# Editing a nanobody against a cupin domain protein

The target is a Cupin type-1 domain-containing protein.

Target sequence: MPINKEGKVDKGWGYELIFASNDLYCGKIMVFNRKGAKFSMHYHAKKDESWFVNAGKFLLSWIDTKDATLYTKELNEGDTWRNIPFLPHQVQCLTDNGSITEVSTADDPNDNYRIIKGDNQTSPATTEEK

Starting nanobody (VHH), numbered sequentially rather than by an antibody scheme: EVQLVESGGGVVQPGGSLRLSCAASGFTGSVLFTYWYRQAAGIERELIASIISSGASHYVDSVKGRFTISRDNSENTMYLQMNSLRAEDTGLYYCTALILPRTGGGETKGVYWGQGTLVTVSS

Predicted structure:
Amino acid sequence: MPINKEGKVDKGWGYELIFASNDLYCGKIMVFNRKGAKFSMHYHAKKDESWFVNAGKFLLSWIDTKDATLYTKELNEGDTWRNIPFLPHQVQCLTDNGSITEVSTADDPNDNYRIIKGDNQTSPATTEEK
Amino acid sequence: EVQLVESGGGVVQPGGSLRLSCAASGFTGSVLFTYWYRQAAGIERELIASIISSGASHYVDSVKGRFTISRDNSENTMYLQMNSLRAEDTGLYYCTALILPRTGGGETKGVYWGQGTLVTVSS
């Protein structure tokens, strides 16, 4: 079944294609459209999410909730990652194109708490970015 | 040198209140976000609350409604107001901070810890 265009959300780093969203869970595909594209480092107070890297390479940064230490890791095609509530995270696309599938608990656009703004976004954003 | 110093701990009866402070110094710029943790004897350290520079704050369920975190951006000081204290709140309380110090010629990112302040709730 093709992804419906009504689920597309444009972002300064690319776009999201939302293919499922209800009170229990959300599924989306994040598409990064250029090398260097990144979203803000942020955390969620409620949302619990997991990623699967569909294509490309990413630099992941996160702050671990157990020791408050900033870590980095390269994510490659086929890798997975989980962001539990309160865990700050950021990815930067290292390739010309990149794509990540996210599954999560129910999505709430207001449950997105930015710590560090992305400084190298090339598209103007008139709304809050992830 | 960057320092975080917690204060305000002490001994209090169940149902009482305490206000903890976490003062950040030794840098120019702002604390970008803070976790508060607590650690009871023989137990792993537990994340209890967070606050970002805008003042938005969040709590784990065990303290929600009883604890309030806040900050004074002009002083780089974070506060934890603890009300309706219970015996299980006894422990050593720490703050942490993500700091992006502004120094001549560059930025240094780092997460820093305080030494902790002891809270004892005893009947």
């Amino acid at each position: 079944m093709p992804i419906n265009k009504e689920g597309k959300v444009d972002k300064g780093w690319g776009y999201e294609l939302i293919f499922a969203s209800n009170d229990l869970y959300c599924g989306k595909i994040m598409v990064f459209n250029r090398k260097g594209a990144k979203f803000s480092m942020h955390y969620h107070a409620k949302k619990d999410e997991s990623w699967f890297v569909n294509a490309g390479k990413f630099l992941l940064s996160w702050i671990d909730t157990k020791d408050a230490t900033l870590y980095t890791k390269e994510l490659n095609e086929g890798d997975t990652w989980r962001n539990i509530p309160f865990l700050p995270h950021q990815v930067q696309c290292l390739t010309d194109n990149g794509s990540i599938t996210e599954v999560s608990t129910a999505d709430d656009p207001n449950d997105n708490y930015r710590i560090i703004k992305g400084d190298n976004q090339t598209s103007p954003a008139t709304t809050e970015e992830k | 040198e960057v320092q975080l110093v917690e204060s305000g701990g002490g001994v209090v009866q169940p149902g009482g209140s305490l206000r903890l402070s976490c003062a950040a110094s030794g840098f120019t710029g702002s604390v970008l976000f803070t976790y508060w943790y607590r650690q009871a004897a023989g137990i792993e350290r537990e994340l209890i609350a967070s606050i970002i520079s805008s003042g938005a704050s969040h709590y784990v369920d065990s303290v929600k409604g009883r604890f309030t975190i806040s900050r004074d951006n002009s002083e780089n000081t974070m506060y934890l107001q603890m009300n309706s204290l219970r015996a299980e709140d006894t422990g050593l309380y720490y703050c942490t901070a993500l700091i992006l110090p502004r120094t001549g010629g560059g930025e240094t990112k780092g997460v820093y810890w305080g030494q902790g302040t002891l809270v004892t709730v005893s009947s």

Every structure and every effect on binding described here comes from computation, not from measurement.

## Step 1: T96V/L98R

T96V/L98R, both in CDR3, is predicted to diminish binding sharply. In the starting design, our first baseline, T96 rests against target A68, while L98 grazes target I63, I115 and I116. The variant has no reliable pose. Arginine may be a poor match for three greasy isoleucines, but its effect cannot be separated from the valine's.

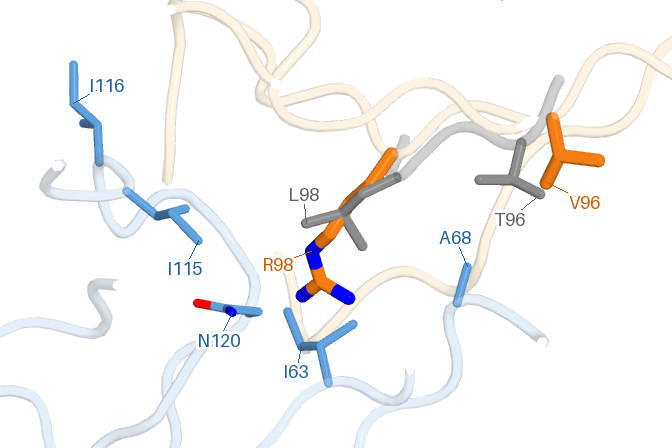
T96V/L98R near target I63, A68, I115 and I116, with old side chains in gray, new ones in orange and target residues in blue. These views use one predicted model apiece and draw its polar contacts as dashes; the text follows the consensus of the predictions, so the two can differ.

## Step 2: I51D

With I51D in CDR2, the nanobody is predicted to bind far more weakly. I51 only brushes target Y43, and the variant cannot be placed with confidence, so contacts do not explain the loss. The isoleucine may support the nanobody's own fold, a job a charged aspartate would do badly.

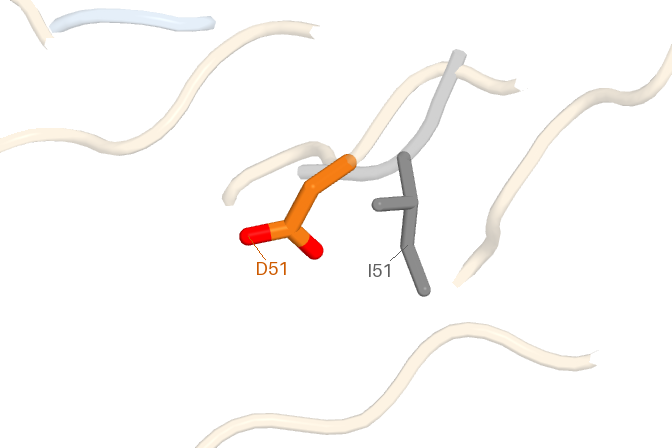
I51D, with no target residue close enough to be drawn.

## Step 3: S50V/H58W

The CDR2 pair S50V/H58W is predicted to diminish binding greatly. S50 and H58 both hydrogen-bond to target Y43. H58 also bonds to target Y113 and nestles among Y43, A45, F86 and Y113. No dependable pose emerges afterward. Valine lacks serine's hydroxyl and tryptophan is much larger than histidine, so either could be responsible.

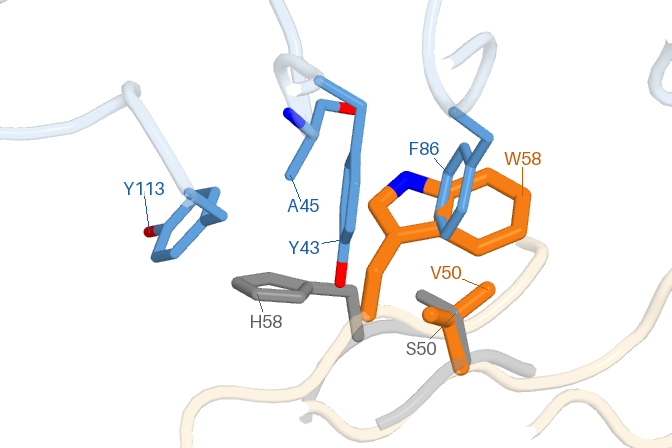
S50V/H58W laid onto the baseline's pose, with target Y43, A45, F86 and Y113.

## Step 4: L32I/T96V

The L32I/T96V variant is predicted to bind much more weakly. L32, in CDR1, skims target I115 and I116, and T96 meets target A68; the new contacts are uncertain. T96V, which swaps a hydroxyl for a methyl, is shared with step 1. That makes it a suspect, though neither step isolates it.

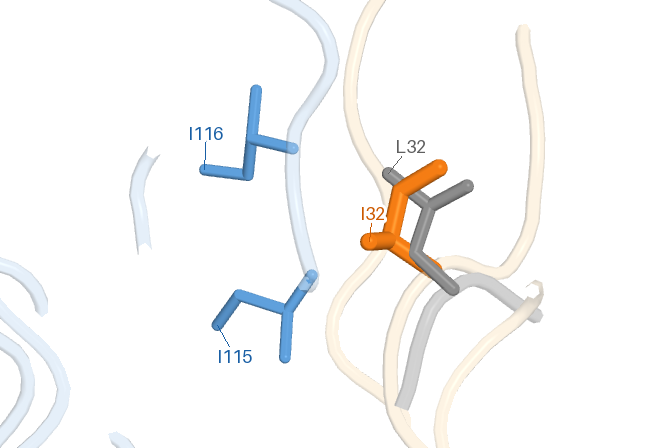
L32I beside target I115 and I116.

## Step 5: H58F

H58F is predicted to diminish binding. Phenylalanine keeps a ring but cannot make histidine's hydrogen bonds to target Y43 and Y113, and it is somewhat larger. Without a trustworthy pose, one tentative reading is that the bigger, rigid ring fits poorly among the target's aromatic residues.

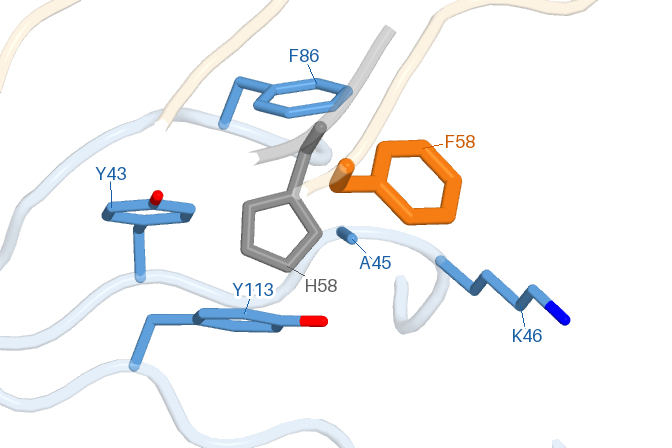
H58F with target Y43, A45, F86 and Y113.

## Step 6: F33A/H58N

F33A/H58N is predicted to diminish binding steeply. F33, in CDR1, covers a hydrophobic patch formed by target I63, P88 and I115, which alanine is probably too short to reach. Asparagine, meanwhile, replaces the ring that faces target Y43 and Y113 with a small amide. The variant's placement is unclear, and this step cannot divide the blame.

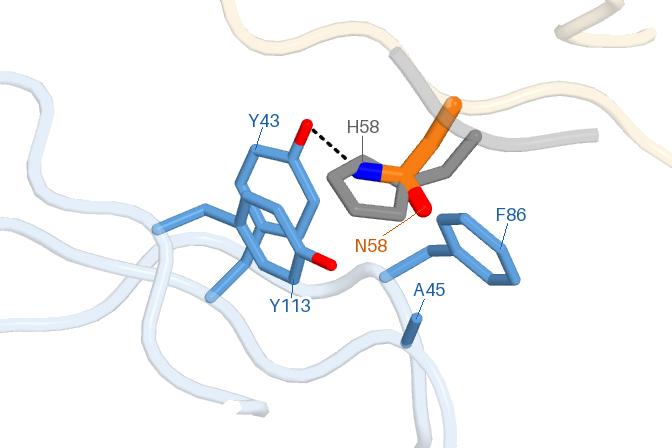
H58N with target Y43, A45, F86 and Y113.

## Step 7: H58L

H58L is predicted to boost binding, and it enters the baseline. Leucine gives up the hydrogen bonds to target Y43 and Y113 but still fits against Y43, A45, F86 and Y113. Binder S50 also gains packing against target Y43. Histidine's bonds thus appear dispensable, and a compact, flexible side chain may suit this site better than a ring.

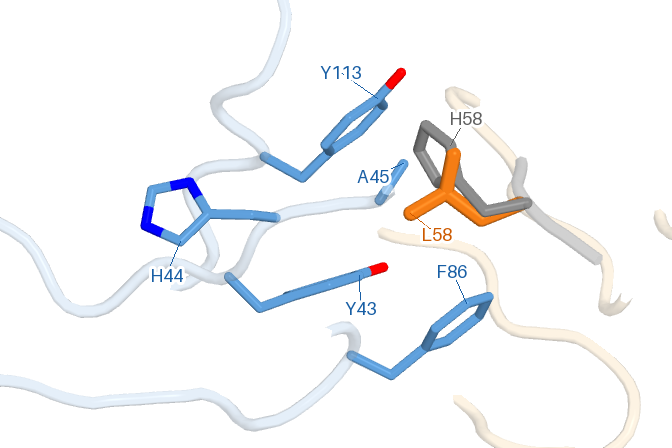
H58L among target Y43, H44, A45, F86 and Y113.

## Step 8: L98F

With L98F added, the design is predicted to bind more weakly. L98 only grazes target I63 and I115, whereas phenylalanine presses on both and reaches I116. Elsewhere, however, binder Y35 loses its contact with target A68. The ring may shift the interface enough to cancel its local gain.

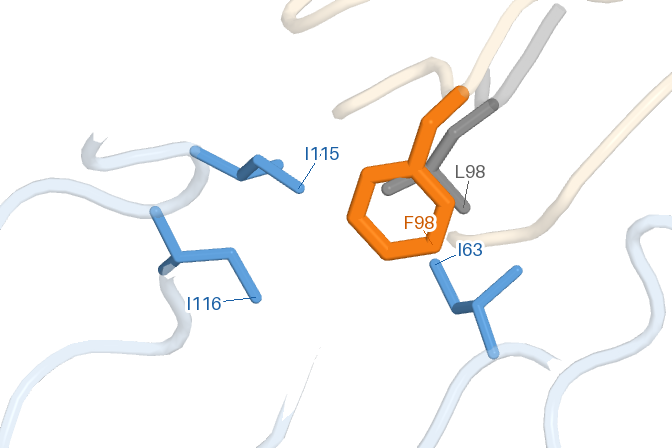
L98F facing target I63, I115 and I116.

## Step 9: L32R

L32R is predicted to diminish binding. In this baseline L32 lies against target I116, while arginine merely brushes target I115. Binder Y35, L47 and S50 also lose packing against target A68, T65 and Y43, respectively. A long, charged side chain seems ill suited to this nonpolar surface and may nudge the whole nanobody.

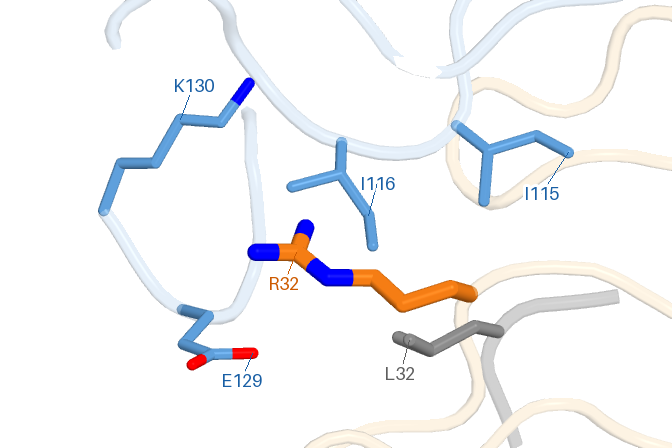
L32R with target I115, I116, E129 and K130.

## Step 10: S50M/V111I

The S50M/V111I variant is predicted to bind far more weakly. S50 tucks against target Y43 and F86 and hydrogen-bonds to the tyrosine, while V111, in CDR3, touches target A68. No convincing pose remains. As in step 3, losing the small hydroxyl-bearing serine is a plausible cause, but a second edit again clouds the picture.

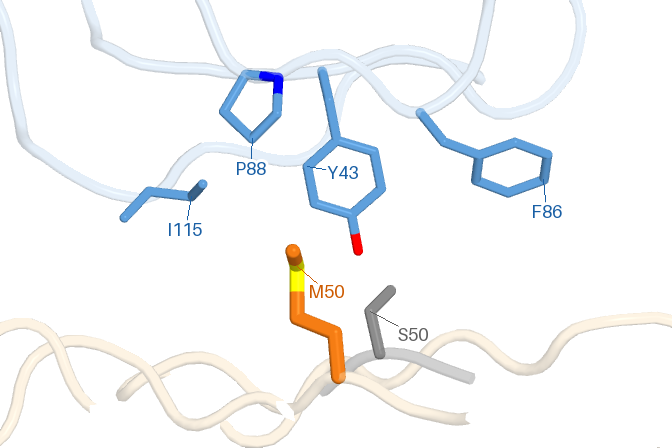
S50M with target Y43, F86, P88 and I115.

## Step 11: L58N/L98F

L58N/L98F is predicted to boost binding, and both edits are carried forward. N58 gives up leucine's packing against target Y43, keeps A45, F86 and Y113, and adds a hydrogen bond to Y113. F98 turns a glancing contact into packing against target I63, I115 and I116.

This design differs from the step 8 variant only at position 58, so asparagine outperforms leucine when F98 is present. Its small polar amide may leave the interface room to accommodate the ring. Whether F98 itself helps here is not isolated.

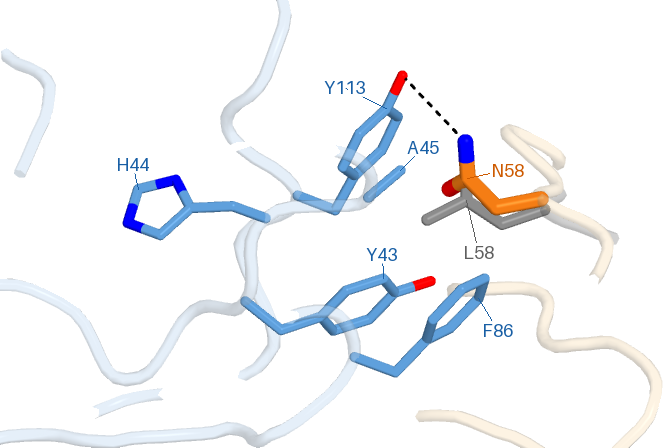
L58N among target Y43, H44, A45, F86 and Y113.

## Step 12: F33A

On its own, F33A is predicted to diminish binding drastically. The baseline's F33 lies on target P88 and I115, and with alanine the nanobody finds no reliable pose. A lone methyl probably leaves a gap over this hydrophobic patch. The same edit may well account for the loss in step 6.

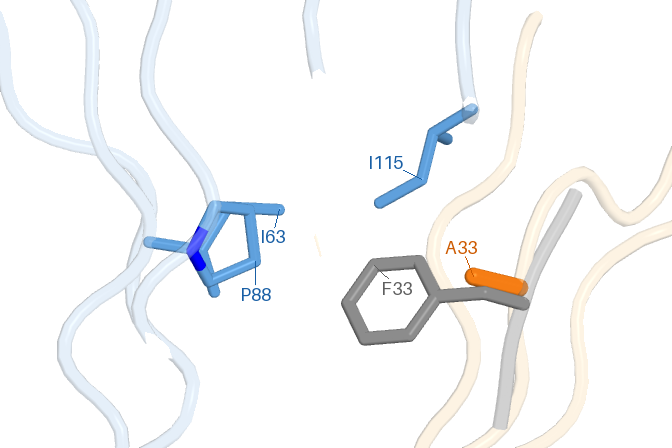
F33A opposite target I63, P88 and I115.

## Step 13: F33L/P101L

With F33L/P101L, the nanobody is predicted to bind much more tightly, and this becomes the baseline. L33 keeps the contact with target I115 and trades P88 for I63. Binder K109 now reaches target I116, while binder W113 lets go of target A68.

Leucine may supply the hydrophobic bulk that alanine lacks, in a more adaptable shape than phenylalanine. Position 101 makes no steady target contact before or after, but removing a proline could reshape CDR3, so the credit belongs to the pair.

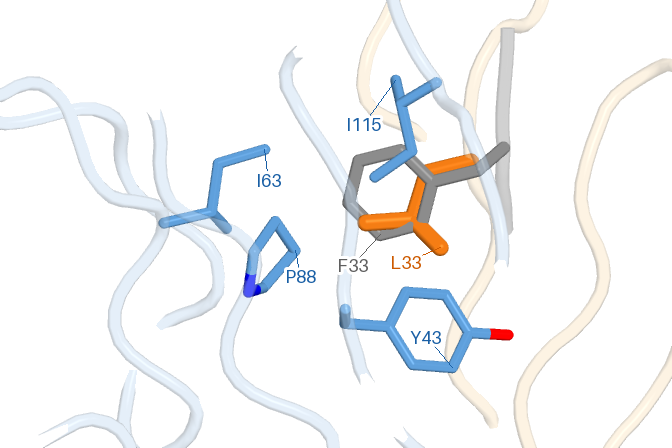
F33L with target Y43, I63, P88 and I115.

## Step 14: I52Y

I52Y, in CDR2, is predicted to diminish binding severely. I52 sits against target Y43 and Y113, and the variant cannot be positioned with any certainty. Tyrosine's long, flat side chain may not fit the space that isoleucine fills.

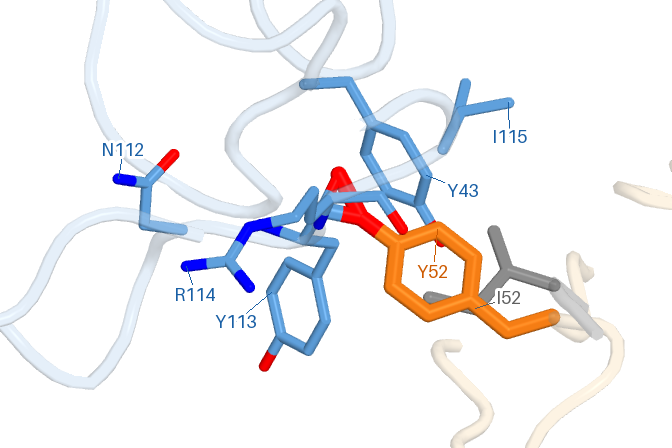
I52Y near target Y43, Y113, R114 and I115.

## Step 15: Y35R/I52D

The Y35R/I52D variant is predicted to bind far more weakly. Y35, in CDR1, touches target A68 and hydrogen-bonds to the backbone of target F86, while I52 meets target Y43 and Y113. The new contacts are unresolved. Both edits put a charge where a neutral residue was packed, and stripping water from either could be costly.

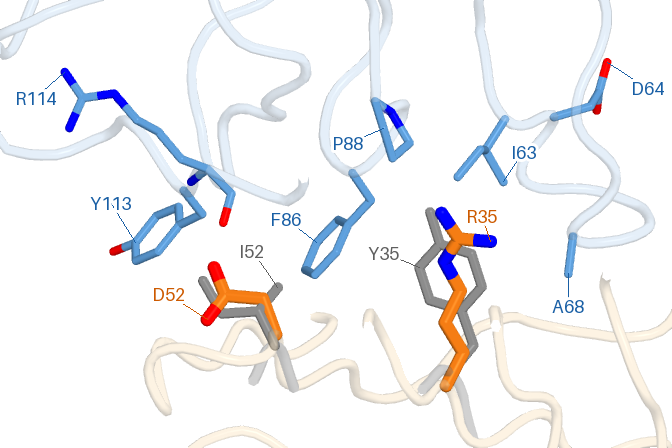
Y35R/I52D laid onto the baseline's pose, with target residues including D64, A68, F86, Y113 and R114.

## Step 16: I52T/V111I

I52T/V111I is predicted to diminish binding greatly. The smaller, more polar T52 only skims target Y43, Y113 and R114. I111 extends beyond target A68 to I63, T69 and L70, and binder W113 regains target A68. Yet binder L33, Y35 and S50 lose their packing against target I63, A68 and F86, respectively. Looser contact at 52, crowding at 111, or both may tilt the interface.

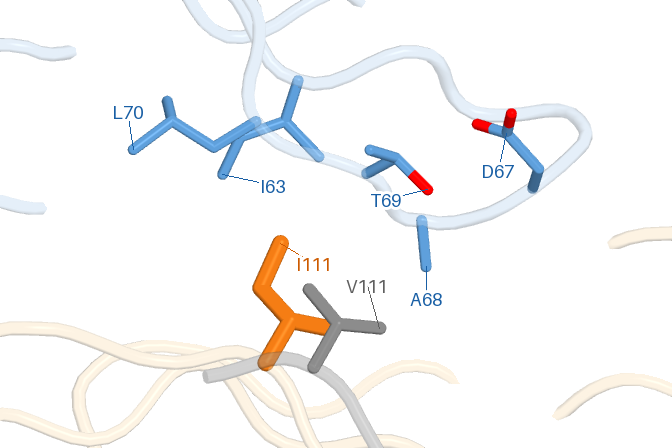
V111I with target I63, D67, A68, T69 and L70.

## The final design

The best design is the one from step 13. It carries F33L/H58N/L98F/P101L and is predicted to bind far more tightly than the starting nanobody, through a confidently modelled interface.

Final sequence: EVQLVESGGGVVQPGGSLRLSCAASGFTGSVLLTYWYRQAAGIERELIASIISSGASNYVDSVKGRFTISRDNSENTMYLQMNSLRAEDTGLYYCTAFILLRTGGGETKGVYWGQGTLVTVSS

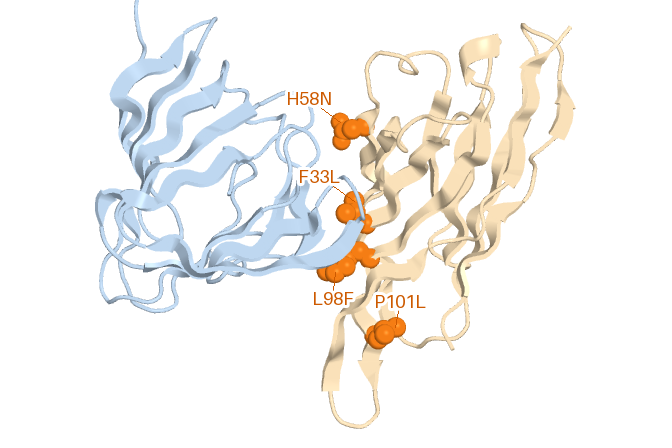
The final complex, with the target in pale blue, the binder in pale orange and side chains that differ from the start as orange spheres.

## What this target wants from a binder

The predictions favor hydrophobic cover over target I63, I115 and I116, supplied mainly by binder L32, L33 and F98. Position 33 appears to need more bulk than alanine offers, and phenylalanine at 98 is part of a gain only alongside N58.

Around target Y43, F86 and Y113, they favor compact CDR2 side chains: a hydrogen-bonding serine at 50, isoleucine at 52, and leucine or asparagine at 58. Asparagine is preferred when F98 is present, and in the final model it bonds to both tyrosines.

Binder Y35, Y37 and W113 hydrogen-bond to the target backbone at F86, T65 and D67, respectively. These aromatic anchors look worth keeping, although none is edited alone.

The predictions argue against larger rings at 52 or 58, alanine at 33, arginine at 32 and aspartate at 51. Charges at 35, 52 and 98, and replacements for S50, T96 and V111, also fare poorly, but are seen only in paired edits. Finally, extra contact at one position does not ensure a predicted gain when packing is lost elsewhere.